The binder covers a surface of a RidA family protein where several strands meet loops bearing exposed hydrophobic and charged side chains. It is a 64-residue miniprotein with an N-terminal loop and three helices.

Target sequence: MKKYASTMPFPFSRAVEANGFLFLSGQLSMNETGEPVKGSVEEQTHLVLQNVETTLKACGSSFEKIVRITVWLSDMAHFQAFNNAYRTRFPDGFPARTTVVSRLAFDLDVEMEVQALA

Starting binder sequence: MRIDYTPEEFLELMELAEWVIERAERGELKTARENFGSQEAAAAFYRSSYRRLRRRYLRALAAQ

In silico complex, binder last:
């Protein structure tokens, strides 16, 4: 089992590799300096997906190796705007997906937990 | 499947909130003007976010 540490001084790993899979910590709408970004749901979705890709690459994986995404939305009213942005990143097919509603940190609207092949 | 943040995740989010508040207090939060209108408004928002996260964290500990 291989652990990928956060770049922040936090008491958990950014990703864990086990048995050929990567398990990422939840990804929020954060810019490159770690600041939350409260734009539209489409803007937040694009940024979350970019953060997922950045994390996967740092772990030696890629976006095409994603097998499952759990999506957290602050409200189901965001579902259409979320999907409009989301579908643009998977031109060759979608991973398995579960979408749930939950109150997110910083009043953000989108969060993703990702599993991928290592 | 996660239903809410774990206690460890709440601690991470509280630390991030503190870091963001410090940037806003120094006038250095890049998103402050666009999202909040000023560094002061951003700091106030994230202080409120921190308090809400702390309350949720304490509830999560009590439920263990």
């Amino acid at each position: 089992m291989k652990k990928y540490a956060s770049t922040m001084p936090f008491p958990f790993s950014r990703a864990v590799e086990a048995n050929g899979f990567l398990f990422l910590s939840g990804q929020l709408s954060m810019n490159e300096t770690g600041e939350p970004v409260k734009g539209s749901v489409e803007e937040q979705t694009h940024l979350v997906l970019q953060n997922v890709e950045t994390t996967l690459k740092a772990c030696g994986s890629s976006f095409e190796k994603i097998v499952r995404i759990t999506v957290w939305l602050s409200d189901m009213a965001h579902f259409q705007a979320f999907n409009n942005a989301y579908r643009t990143r998977f031109p060759d097919g979608f991973p398995a997906r579960t979408t749930v509603v939950s109150r997110l940190a910083f009043d953000l609207d989108v969060e993703m937990e990702v599993q991928a092949l290592a | 499947m996660r239903i809410d943040y774990t206690p460890e995740e709440f601690l991470e989010l509280m630390e991030l909130a503190e870091w963001v508040i410090e940037r806003a207090e120094r006038g250095e939060l890049k998103t402050a003007r666009e999202n909040f209108g000023s560094q002061e408004a951003a700091a106030a928002f994230y202080r409120s976010s921190y308090r809400r996260l702390r309350r949720r964290y304490l509830r999560a500990l009590a439920a263990q």

All structures and outcomes here come from computational prediction, and no binding has been measured. Each variant is made from the baseline, the best design so far, and compared with it. Substitutions are always in the binder, and target residues are identified as such.

Does E12P+V20K+T31K confer improved recognition of the target? In helix 1, E12 rests against target F12 and V20 grazes target P36. In helix 2, T31 hydrogen-bonds to target E35 through both backbone and side chain.

Prediction: No, recognition worsens sharply, and the binder has no reliable placement. Proline may distort helix 1, and lysine may not reproduce threonine's short hydrogen bond, but their effects cannot be separated.

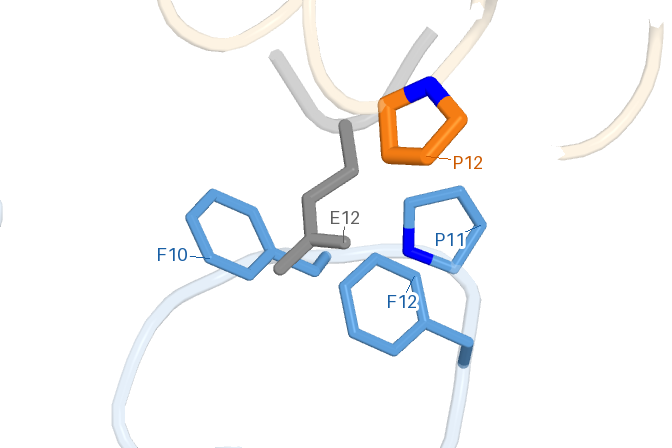
E12P beside target F10, P11 and F12, with the old side chain gray, the new one orange and target residues blue. Here and below, any dashes link polar atoms that lie close in one sampled model; the text goes by what most predictions agree on, which may be fewer bonds.

Assume R2M+D4I+E12V is introduced. Is binding predicted to drop? R2 lies against target W72 and forms salt bridges with target E111 and E113. D4 brushes the same tryptophan, and E12 contacts target F12.

Prediction: Yes, it drops steeply, leaving the binding mode uncertain. Three charged side chains become hydrophobic, and the loss of arginine's salt bridges is one plausible cause.

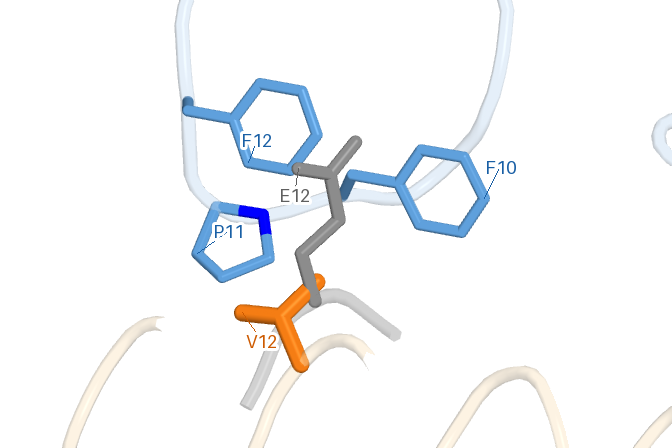
E12V with target F10, P11 and F12.

Does D4N+F36V+R56Q retain, exceed or fall short of the baseline's binding? D4 lightly contacts target W72, F36 in helix 2 leans on target K38, and R56 in helix 3 hydrogen-bonds to the backbone of target R103.

Prediction: It falls far short, with no dependable pose. Removing the like-charge pairing with target R103 might seem helpful, but the shorter glutamine and valine may fail to reach their partners.

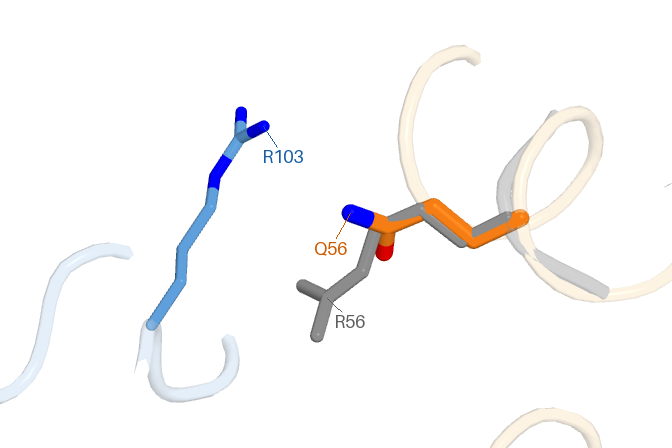
R56Q overlaid on the baseline pose, with target R103.

Is the interaction likely to be reinforced by I3V+E15Q+S49M? The backbone of I3 hydrogen-bonds to target S102, while E15 in helix 1 and S49 in helix 3 just reach target F10 and F106, respectively.

Prediction: No, it is likely to be badly undermined, and no clear interface emerges. Two changes are conservative, so methionine crowding target F106 is a possible, unconfirmed explanation.

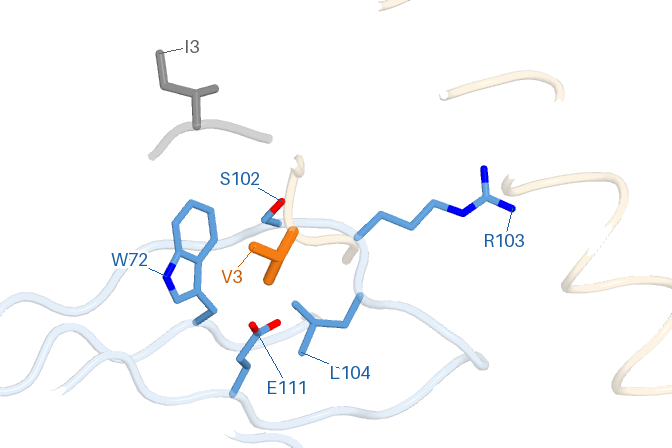
I3V overlaid on the baseline pose, with target W72, S102, R103, L104 and E111.

Is this binder improved by E12N+E15W+K30I? E12 contacts target F12, and E15 skims target F10. K30, in the loop after helix 1, lies against target E35 and makes a backbone hydrogen bond to it.

Prediction: It appears not; binding worsens greatly and the pose is uncertain. Asparagine's poor helix propensity or tryptophan's bulk could contribute.

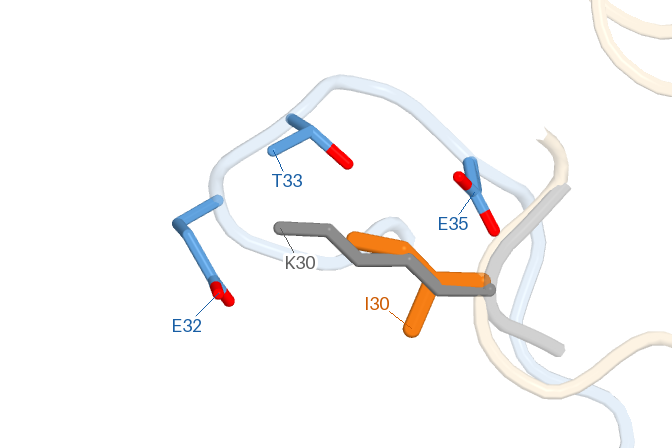
K30I overlaid on the baseline pose, with target E32, T33 and E35.

Does E8H+R23E+L29Y represent an improvement in binding? E8 has no consistent partner, R23 in helix 1 forms a salt bridge with target E35, and loop residue L29 rests against that glutamate.

Prediction: No, a large regression, without a trustworthy pose. R23E puts a negative charge where a positive one paired with target E35, a likely liability, though it is not tested alone.

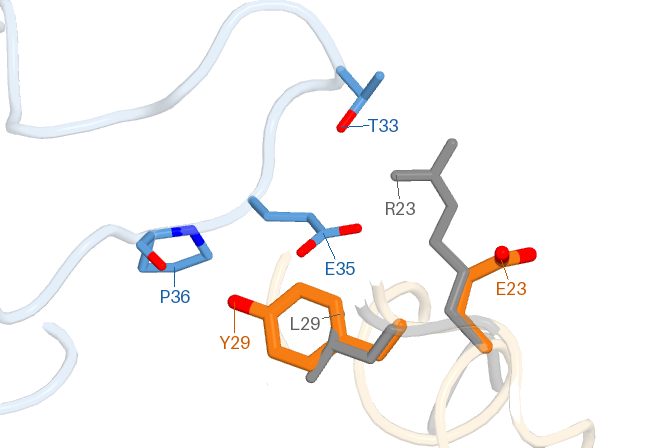
L29Y and R23E overlaid on the baseline pose, with target T33, E35 and P36.

Does F45L confer improved recognition of the target? F45, in helix 3, sits against target F106 and D107.

Prediction: No, recognition worsens severely, and this substitution alone leaves the binder without a reliable placement. Leucine is still hydrophobic, which suggests that the site needs the reach or flat face of the phenyl ring.

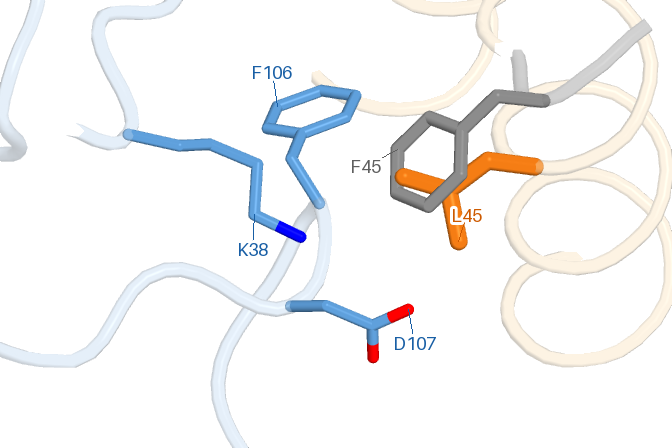
F45L with target K38, F106 and D107.

Assume K30E is introduced. Is binding predicted to drop? Loop residue K30 touches target E35 and hydrogen-bonds to it through the backbone.

Prediction: No, it rises, and K30E joins the baseline. E30 keeps the backbone bond and adds a hydrogen bond to target T33, while binder S49 settles against target F106. These gains apparently outweigh placing a negative charge near target E35.

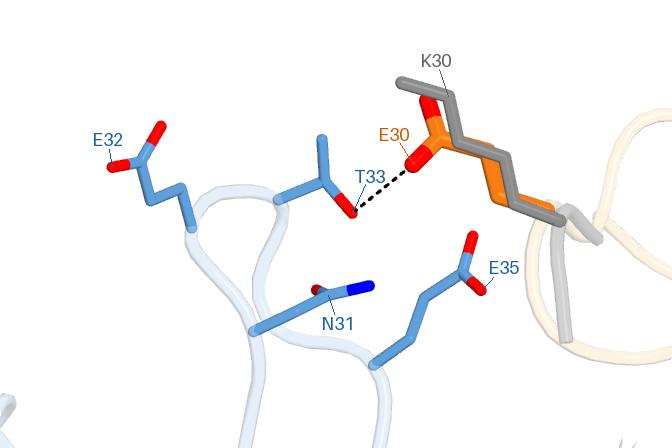
K30E with target N31, E32, T33 and E35.

Does R2L+T31Y+R56Q retain, exceed or fall short of the baseline's binding? R2 pairs with target E111 and E113, T31 hydrogen-bonds to target E35, and R56 bonds to the backbone of target R103.

Prediction: It falls far short, and its contacts cannot be assigned. Polar side chains are replaced at three separate parts of the interface, probably weakening several attachments together.

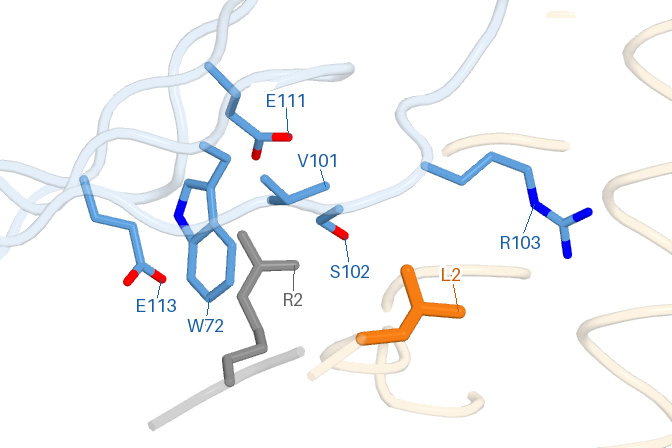
R2L overlaid on the baseline pose, with target W72, V101, S102, R103, E111 and E113.

Is the interaction likely to be reinforced by E28D? E28, in the loop after helix 1, makes only glancing contact with target E35.

Prediction: No, it is likely left about as it is, and the baseline keeps E28. Aspartate makes the same marginal contact with the same charge, so side-chain length seems to matter little here.

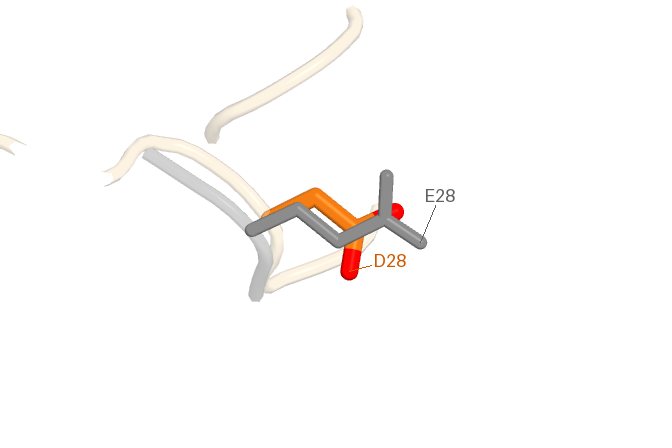
E28D, with no target residue near enough to draw.

Is this binder improved by E30Y+F45Y+S49V? E30 hydrogen-bonds to target T33 and E35, while F45 and S49 both meet target F106.

Prediction: It appears not; binding is much worse, with no settled pose. The bond to target T33 may be lost, and an added hydroxyl or a branched valine may fit poorly around target F106.

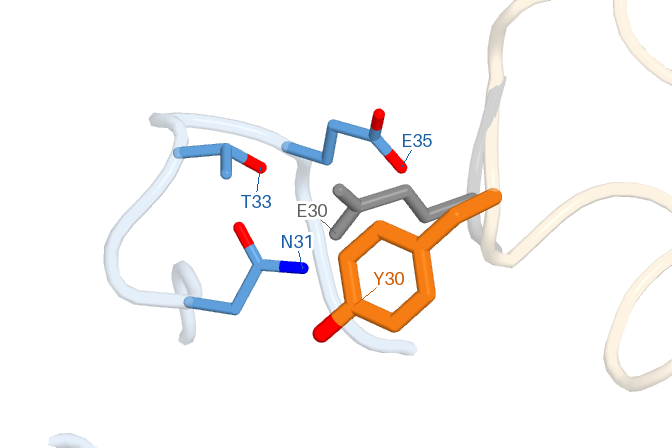
E30Y overlaid on the baseline pose, with target N31, T33 and E35.

Does D4Q+Y5W+F45H represent an improvement in binding? D4 grazes target S102. Y5 nestles against target L104 and A105, hydrogen-bonding to the latter's backbone and to target E111. F45 contacts target F106 and D107.

Prediction: No, a major regression that leaves the interface undefined. Tryptophan lacks tyrosine's hydroxyl, and histidine is smaller and more polar than phenylalanine, so keeping aromatic rings may not be enough.

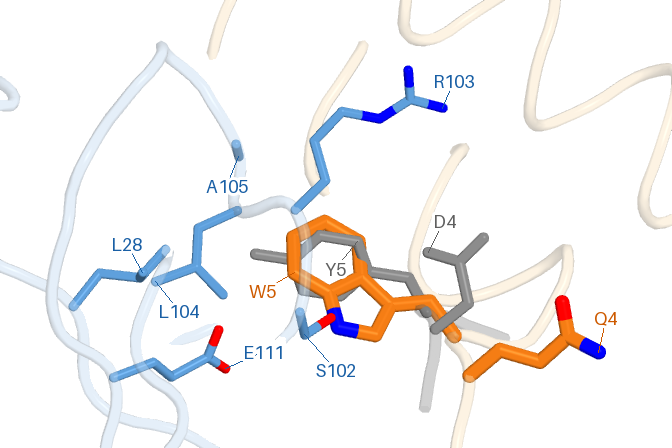
Y5W and D4Q overlaid on the baseline pose, with target L28, S102, R103, L104, A105 and E111.

Does Y5D+L13A+Y46S confer improved recognition of the target? Y5 bonds to target A105 and E111, L13 in helix 1 touches target A105 and F106, and Y46 in helix 3 touches target P36 and F106.

Prediction: No, recognition worsens drastically, and no credible pose remains. All three side chains shrink, probably removing hydrophobic packing, and aspartate may also repel target E111.

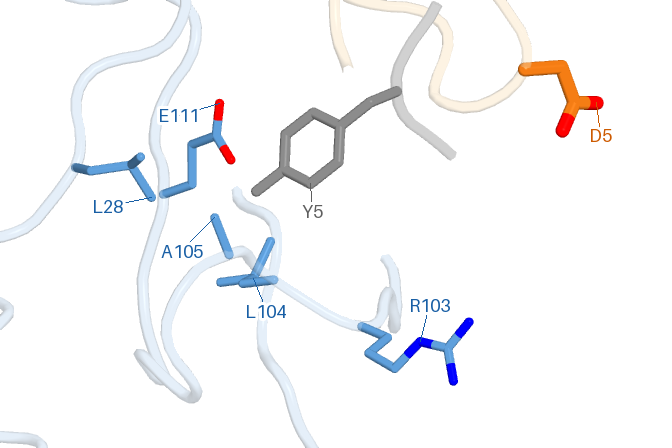
Y5D overlaid on the baseline pose, with target L28, R103, L104, A105 and E111.

Assume Y5N is introduced alone. Is binding predicted to drop? Y5 links the N-terminal loop to target L104, A105 and E111.

Prediction: Yes, it drops heavily, and the binder shifts. N5 hydrogen-bonds to target S102, and binder L13, L16 and W19 meet target R103, A105 and F106, respectively. R2 loses its salt bridge to target E113, and I3 its backbone bond to target S102. Asparagine seems too short to provide tyrosine's combination of packing and hydrogen bonding.

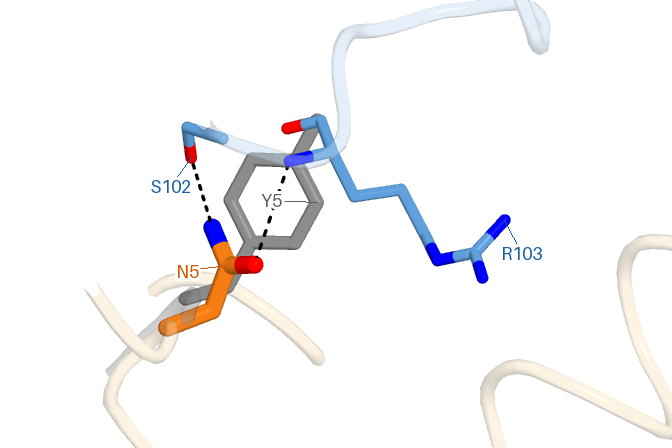
Y5N with target S102 and R103, the baseline binder overlaid on the variant's pose.

Does I3D+W19R+N35Q retain, exceed or fall short of the baseline's binding? I3 makes a backbone bond to target S102, W19 in helix 1 lies against target M8 and G34, and N35 in helix 2 touches target K38.

Prediction: It exceeds it, and all three substitutions are carried forward. Q35 contacts target V37 and hydrogen-bonds to the backbone of target P36 and K38. D3 has no stable contact, and R19 only brushes target P9, F10 and P11. The N-terminal contacts rearrange: R2 gains a backbone bond to target R103 and packing with target L104 and E111, while M1 loses target V100, and Y5 loses target L104 and its bond to target A105. Glutamine's extra reach may explain the gain, but it is not isolated.

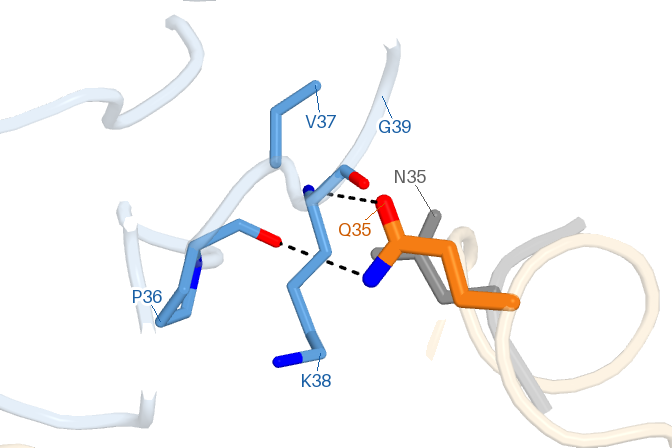
N35Q with target P36, V37, K38 and G39.

Is the interaction likely to be reinforced by E9R+L11A+V20L? All lie in helix 1, where E9 touches target F12, L11 has no regular partner, and V20 skims target G34, E35 and P36.

Prediction: Yes, it is likely reinforced, and this variant becomes the baseline. R9 forms a salt bridge with target E111 and hydrogen-bonds to the backbone of target G26. L20 fits against target E35, P36 and F106, while A11 remains without a partner. D3 and Y5 recover the contacts with target S102, L104 and A105, as R2 gives up its recent gains. Better charge pairing and fuller packing may both contribute.

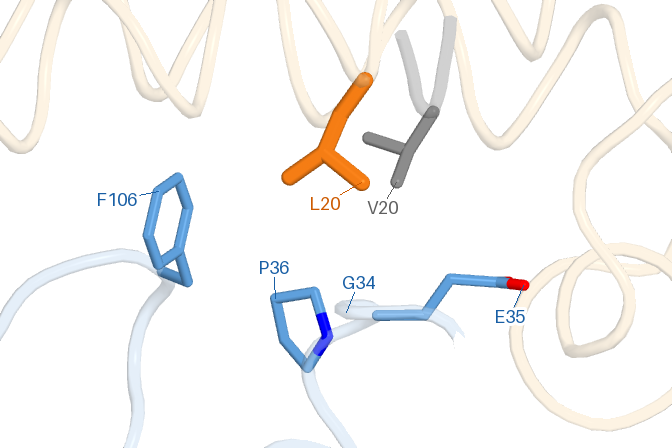
V20L with target G34, E35, P36 and F106.

Is this binder improved by M1L+L29N+R56E? M1 rests on target V100 and L29 on target E35, while R56 lies along target R103 and bonds to its backbone.

Prediction: It appears not; binding worsens greatly and the placement is unreliable. Although glutamate complements the charge of target R103, it cannot donate arginine's hydrogen bond. Altered packing at binder positions 1 and 29 may also matter.

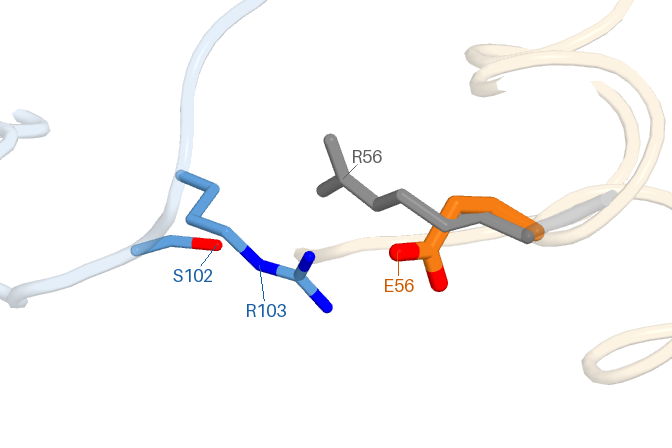
R56E overlaid on the baseline pose, with target S102 and R103.

The best design overall carries I3D+E9R+L11A+W19R+V20L+K30E+N35Q. It has a confidently modelled interface and is predicted to bind far better than the starting design.

Final binder sequence: MRDDYTPERFAELMELAERLIERAERGELETAREQFGSQEAAAAFYRSSYRRLRRRYLRALAAQ

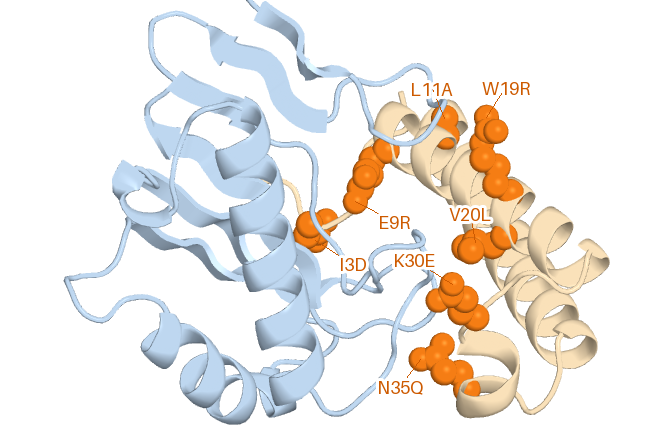
The whole final complex, with the target pale blue, the binder pale orange and side chains that differ from the start as orange spheres.

What does this target want from a binder? The predictions favor a largely hydrophobic cradle around target F106, built from binder L16, A17, L20, F45, Y46 and S49, together with a tyrosine at position 5 that reaches target L104, A105 and E111. Single substitutions give the firmest support to F45, Y5 and E30, the last beside target T33.

Around that core, they favor arginines at binder positions 2, 9, 23 and 52, facing target E113, E111, E35 and D107, respectively. They also favor T31 bonding to target E35, and long hydrogen-bond donors, Q35 and R56, that reach the target backbone. These preferences rest on modelled contacts and combined substitutions, so they are less certain.

The predictions argue against shrinking Y5 or F45 and, more tentatively, against proline in helix 1 or removing the arginines that meet target glutamates. They also caution against judging by charge alone, since binder E30 and R56 both sit near like charges while making hydrogen bonds in the best design.